Scientist: How does a small protein grip a site made mostly of loops, where greasy side chains lie among charges and exposed backbone? That is the problem posed by the peptide methionine sulfoxide reductase MsrA from Peptoniphilaceae.

The target sequence is: MANIVLAGGCFWGLEEYFQRTEGVLETQVGYANSNIDHPSYEEVCAGKSKAAEAVKIEYDERILPTQKLLNIFYSIIDPYSYFRQGMDIGRQYRTGIYYEPGDERKALFLKDKEDRQKQSTRKIWVEVEPLDNFWPAEEYHQRYLQKNPGGYCHIPLPDKVEK

The starting minibinder, 91 residues long, is: MTPEEVVDALTVRGRLLKGNAGKMPHAMAYLIRKRMLQLIDAATLDEAREILRIVRSRKRKAKTALDKMVYAMLEQMFEVRKHTLEEELSQ

Predicted starting complex, target first:
């Protein structure tokens, strides 16, 4: 069992995609690497908090190997987009992979990004950085698209009818 | 549209989004965001720079919490637009 924190634009769609992914056990949306304590959604949207919207994902590595999780992540975000995913523009919508200090997977995250960068002439803006803090978002944001099936989603979902 | 007119159009839409956060029908929010995006993406580098100047001036003068949030949002959007255009010119 492992945990990872991923930022890939609006966390509603990112969470829903991973909720539909085999081997994902739990998700929690929140604000990663805030310069202020207990940032509200409004403070993040206004830029007062410099946090990224992110999803903390608990997964079973035997079912969903970390490399496969990375492949999925890069396939559903635009890795060449600076502070924008789909219609969402702002620092909070930047892309990233955040790891706890001492995480043995740091080398994998960095090498995977390096290999992808070698395959492209465009700069990859996905940051690979330590997780300094993670603040859970307000409860109404958790599993938002399950609660609101017609809600905004910047990621094409295979099936938006059932959850 | 002049830079000033763009900022006016974006301000109205920003007030709708931020003033009704979490209470607005999803389809309405989508249309508002789409229209804002069209205005942002139409800006040239020179226009984005002038829009940023106007937005920053309005942000300093804003009197309500709502307007402060709206202009902070617009500032971020045009900082991103400007950076993106600058990167394109560097390639």
């Amino acid at each position: 069992m492992a945990n990872i924190v991923l930022a890939g634009g609006c966390f509603w769609g990112l969470e829903e995609y991973f909720q539909r992914t085999e081997g994902v056990l739990e998700t929690q949306v929140g604000y990663a690497n805030s310069n202020i304590d207990h940032p509200s959604y409004e403070e993040v949207c206004a830029g007062k908090s410099k946090a990224a919207e992110a999803v903390k994902i608990e997964y079973d590595e035997r079912i969903l190997p970390t490399q496969k999780l990375l492949n999925i992540f890069y396939s559903i975000i635009d890795p060449y987009s600076y502070f924008r995913q789909g219609m969402d523009i702002g620092r909070q919508y930047r892309t990233g992979i955040y790891y706890e200090p001492g995480d043995e997977r740091k080398a994998l995250f960095l090498k995977d990004k390096e290999d992808r960068q070698k395959q492209s002439t465009r700069k990859i803006w996905v940051e690979v950085e330590p997780l300094d803090n993670f603040w859970p978002a307000e409860e109404y944001h958790q599993r938002y698209l399950q609660k609101n099936p017609g809600g905004y989603c910047h990621i094409p979902l295979p099936d938006k009818v059932e959850k | 549209m002049t830079p000033e007119e763009v900022v006016d159009a974006l301000t109205v839409r920003g007030r709708l989004l931020k003033g009704n956060a979490g209470k607005m029908p999803h389809a309405m929010a989508y249309l508002i965001r789409k229209r804002m995006l069209q205005l942002i993406d139409a800006a040239t580098l020179d226009e984005a720079r002038e829009i940023l100047r106007i937005v920053r001036s309005r942000k300093r003068k804003a009197k309500t919490a709502l307007d402060k949030m709206v202009y902070a949002m617009l500032e971020q959007m045009f900082e991103v637009r400007k950076h993106t255009l600058e990167e394109e010119l560097s390639q």

Colleague: It needs to cover the nonpolar surface without leaving buried polar groups unpaired. Every structure and outcome here is computed, and none has been checked by experiment. Each step is compared with the working design, meaning the best one so far.

Scientist: What does M69V/M77L do in the binder's helix 4? M69 has no lasting contact, and M77 rests on target I89.

Colleague: Predicted affinity is lower, so neither edit is kept. V69 makes no steady contact either, and L77 still meets target I89. The contacts don't explain the loss, and either edit could be responsible.

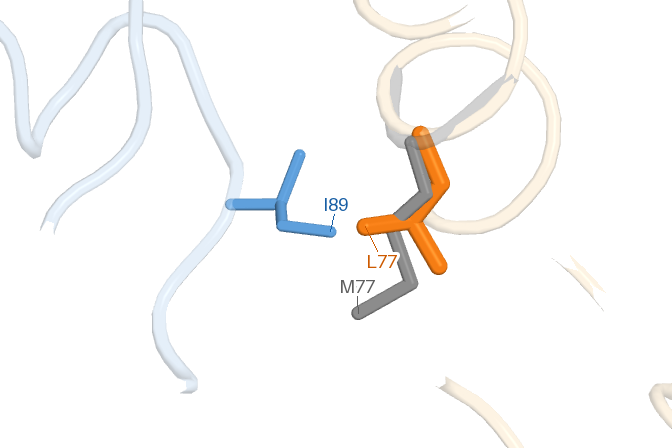
M77L beside target I89, with the old side chain gray, the new one orange and target residues blue. Throughout, dashed lines are the polar contacts of just the one model drawn; the text follows the consensus of the predictions, so the two can differ.

Scientist: Farther along that helix, E87 lies against target W125. What about E87Y?

Colleague: This variant is predicted to bind more tightly and becomes the working design. Y87 touches both W125 and K123 of the target. An aromatic ring probably covers the indole and the lysine's hydrocarbon stretch better than a carboxylate can.

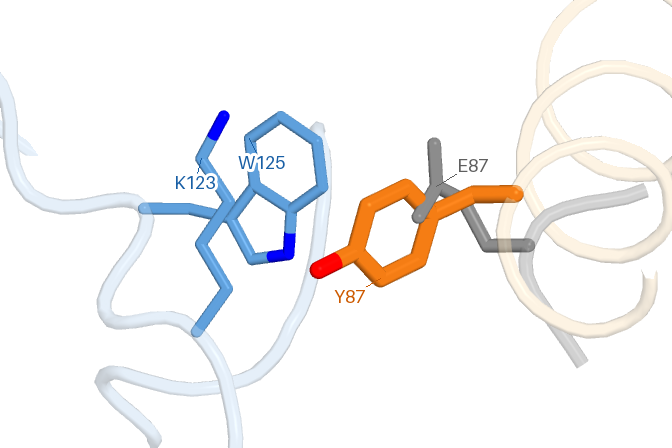
E87Y with target K123 and W125.

Scientist: In helix 2, binder Y30 sits on target M87. How does Y30I fare?

Colleague: Predicted affinity is about the same, and Y30 stays. Isoleucine also reaches target M87, which suggests that this contact needs nonpolar surface but no ring.

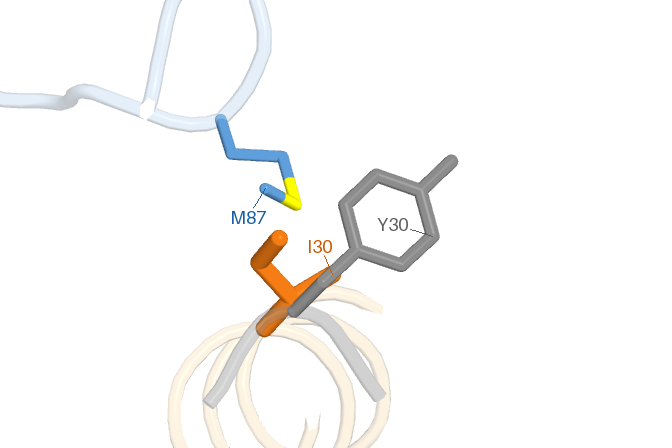
Y30I with target M87.

Scientist: And M73R, in helix 4? That methionine has no steady partner on the target.

Colleague: It is computed to be favorable, so R73 is carried forward. The arginine lies along target C45 and hydrogen-bonds to the backbone of target I89. Binder M69 also settles onto target E42, C45 and A46, while binder Q76 loses its hydrogen bond to the backbone of target R91. A long side chain with a donor at its tip may suit the exposed loop backbone, though the gain could also come from the surrounding shifts.

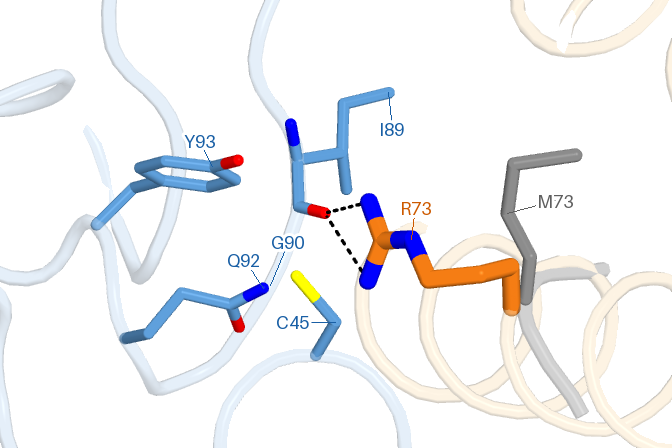
M73R with target C45, I89, G90, Q92 and Y93.

Scientist: Binder H83, also in helix 4, touches target Y82 and W125. What happens with H83L?

Colleague: The design is predicted to bind more weakly, so H83 remains. Leucine holds on to target Y82 but loses W125, and binder M69 comes away from its patch. A flat ring may fit these aromatics better, but the distant loss could matter too.

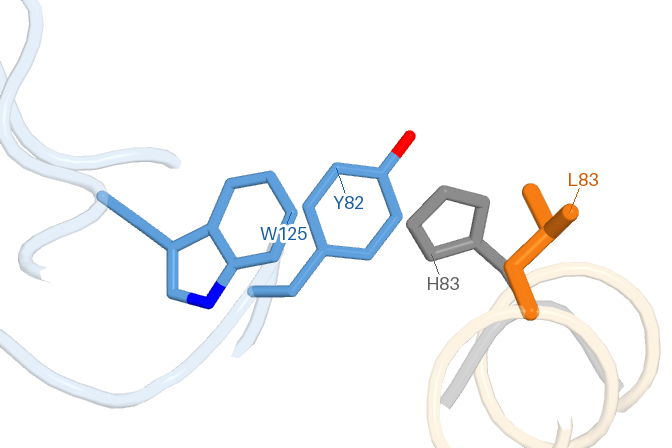
H83L with target Y82 and W125.

Scientist: What about R73N/V80N? R73 engages target C45 and the I89 backbone, and V80, on the same helix, covers target F83 and I89.

Colleague: Predicted affinity is far lower, and the pair is dropped. The complex can't be placed reliably, so there are no new contacts to read. Burying an amide against nonpolar residues is plausibly costly, as is shortening residue 73, but this step can't separate the two.

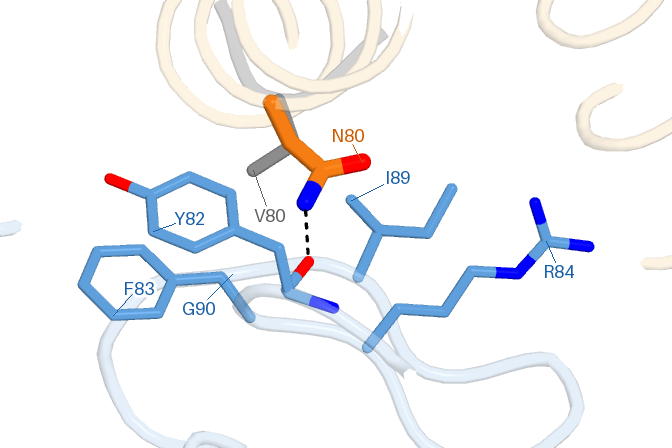
V80N with target Y82, F83, R84, I89 and G90.

Scientist: Binder Y87 lies across target K123 and W125. Does Y87W change anything?

Colleague: It is predicted to be harmless, with no clear gain, so tyrosine stays. Tryptophan meets the same partners, and the smaller ring apparently covers the useful surface already.

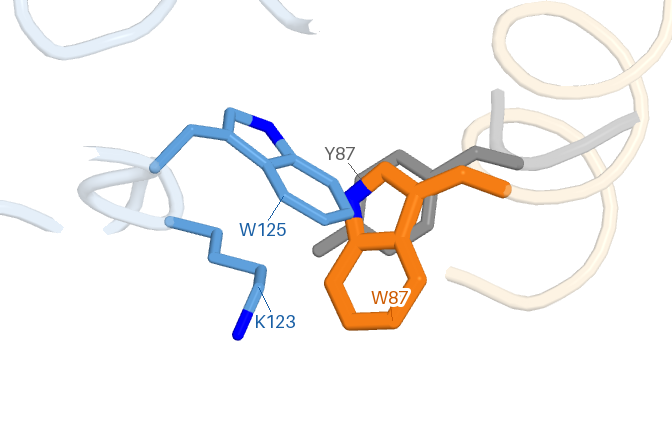
Y87W with target K123 and W125.

Scientist: And M77W, where the binder's methionine rests on target I89?

Colleague: That is computed to be strongly unfavorable, and M77 is retained. W77 still touches target I89 and even hydrogen-bonds to its backbone, but binder M69 loses target E42, C45 and A46. The bulky ring may shift helix 4 out of place. An added hydrogen bond doesn't guarantee a better interface.

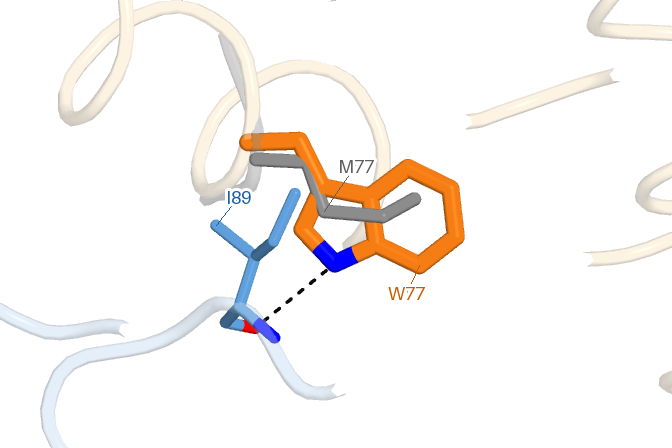
M77W with target I89.

Scientist: R53E reverses a charge in binder helix 3, at a position with no steady target contact. What follows?

Colleague: Predicted affinity hardly moves, and R53 stays. Glutamate finds no partner either, so the position is probably too remote for its charge to matter.

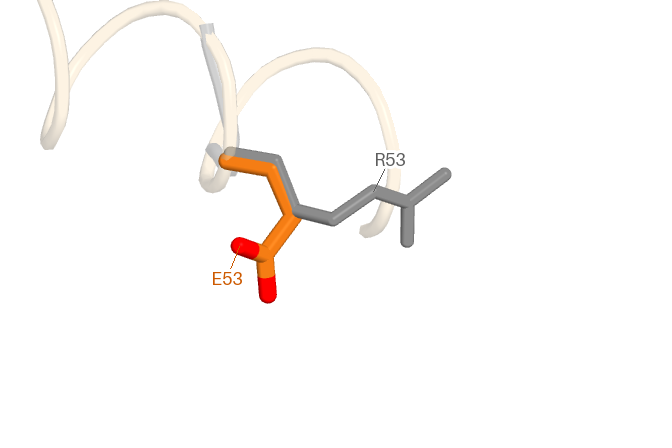
R53E, with no target residue near enough to be drawn.

Scientist: How about L37V/M69F? L37 in helix 2 touches target M87 and I89, while M69 lies on target E42, C45 and A46.

Colleague: Predicted affinity is higher, and both edits enter the working design. F69 covers the same patch, and V37 keeps target M87 but lets go of I89. Binder K18 gains a salt bridge to target E42, and binder K34 reaches target M87. Meanwhile binder R33 leaves M87, and binder Q76 loses a hydrogen bond to the backbone of target A46. The rigid ring may seat better on the target's helix, but neither edit can take the credit alone.

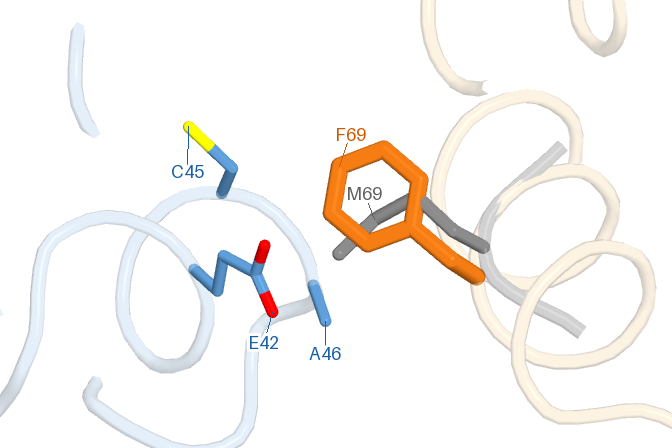
M69F with target E42, C45 and A46.

Scientist: What does H26P/Q76G do? H26 in helix 2 lies against target G150 and G151, and Q76 in helix 4 now hydrogen-bonds to the backbone of target C45.

Colleague: The pair is computed to be roughly neutral and isn't adopted. P26 only grazes target G150, G76 has no steady contact, and binder V37 picks up target I89. Proline and glycine both tend to destabilize helices, so the tolerance is notable. The lost contacts may be minor, or offset by the new one.

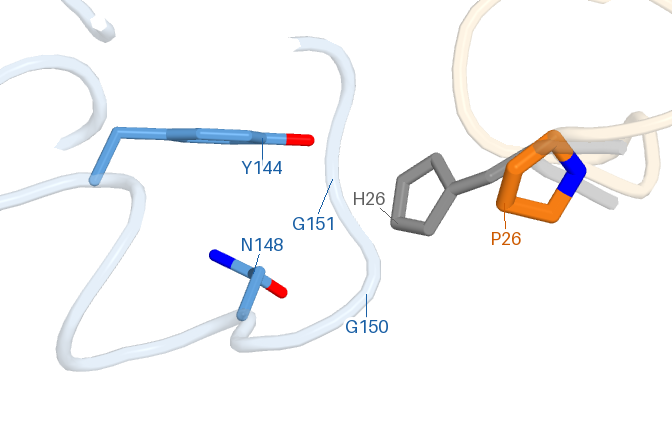
H26P with target Y144, N148, G150 and G151.

Scientist: Binder D41, in helix 2, forms a salt bridge with target R84. What about D41W?

Colleague: It is predicted to bind about as tightly, so D41 remains. Tryptophan leans on target R84 and I89, binder R33 pairs with target D88, and binder V37 reaches target I89. These contacts may make up for the lost bridge.

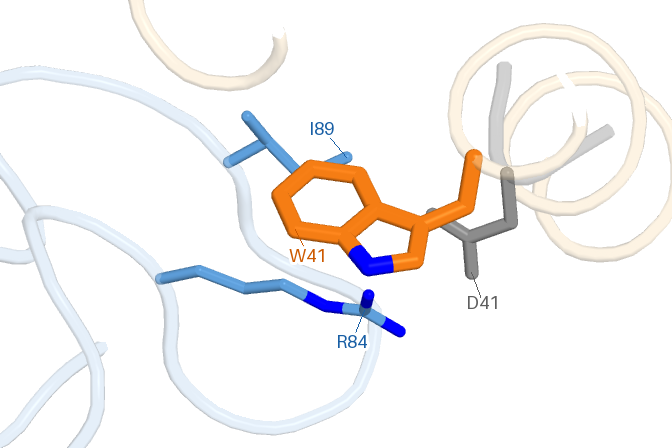
D41W with target R84 and I89.

Scientist: And H26S/D41E, starting from that histidine on target G150 and G151 and that bridge to target R84?

Colleague: Predicted affinity is essentially unchanged, and the working design stands. E41 preserves the bridge, while S26 has no lasting contact. Again, the histidine's contact with the glycines looks dispensable.

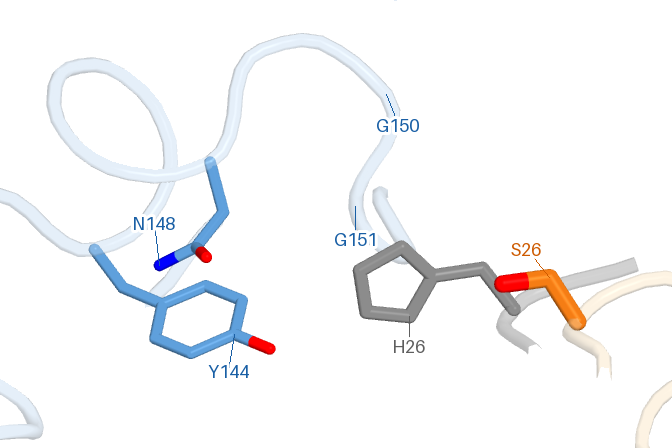
H26S with target Y144, N148, G150 and G151.

Scientist: In helix 2, R33 touches target Y152 and K34 touches target M87. How does R33M/K34S fare?

Colleague: The edits are predicted to be harmless but no help, and are set aside. S34 only brushes target M87, but M33 moves onto it, and binder Y30 takes up target Y152. Neighbors on this helix seem able to trade roles.

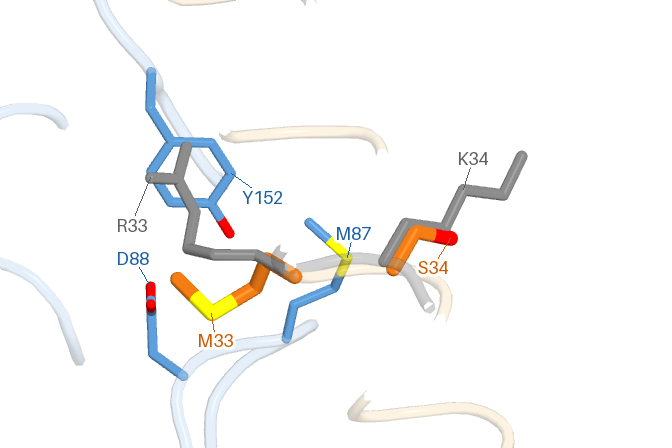
R33M/K34S with target M87, D88 and Y152.

Scientist: What of R73M/H83N? R73 contacts target C45 and the I89 backbone, and H83 contacts target Y82 and W125.

Colleague: Predicted affinity is about level, so neither is taken up. M73 keeps target C45 without the hydrogen bond, N83 keeps only target Y82, and binder Q76 regains its bond to the backbone of target R91. That bond may compensate, though the contacts don't fully explain a tie when earlier steps would suggest a loss. Neither R73's hydrogen bond nor H83's contact with target W125 appears essential in this background.

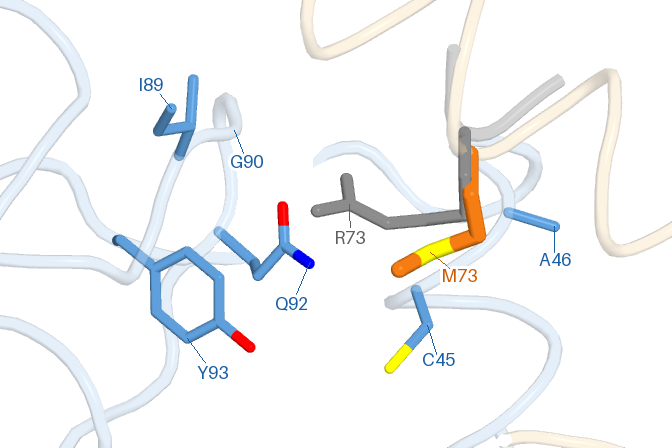
R73M with target C45, A46, I89, G90, Q92 and Y93.

Scientist: Which design ranks highest overall?

Colleague: The one carrying L37V/M69F/M73R/E87Y. Its predicted affinity is far higher than the start's, and its interface is modelled with confidence.

Its sequence is: MTPEEVVDALTVRGRLLKGNAGKMPHAMAYLIRKRMVQLIDAATLDEAREILRIVRSRKRKAKTALDKFVYARLEQMFEVRKHTLEYELSQ

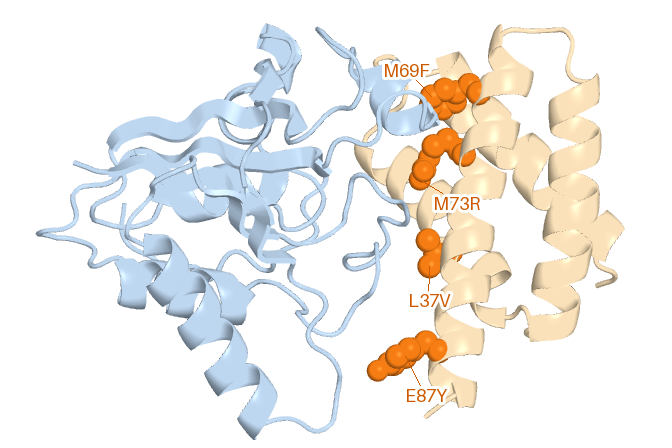
The whole final complex, with the target pale blue, the binder pale orange and the side chains that differ from the start as orange spheres.

Scientist: So what does this target want from a binder?

Colleague: The predictions favor a largely nonpolar face on helix 4. That means an aromatic at 87 against target K123 and W125, flexible methionine at 77 on target I89, and compact valine at 80 on target F83 and I89. They also favor phenylalanine at 69 on target E42, C45 and A46, though it is only seen together with valine at 37. Arginine at 73 and histidine at 83 suit the site, but methionine and asparagine as a pair do about as well.

Helix 2 covers target M87 through positions 30, 34 and 37 and meets target R84 through 41, and it accepts varied side chains. In helix 1, K18 pairs with target E42.

The predictions disfavor tryptophan at 77, leucine at 83, the combination M69V/M77L, and asparagines at 73 and 80 together.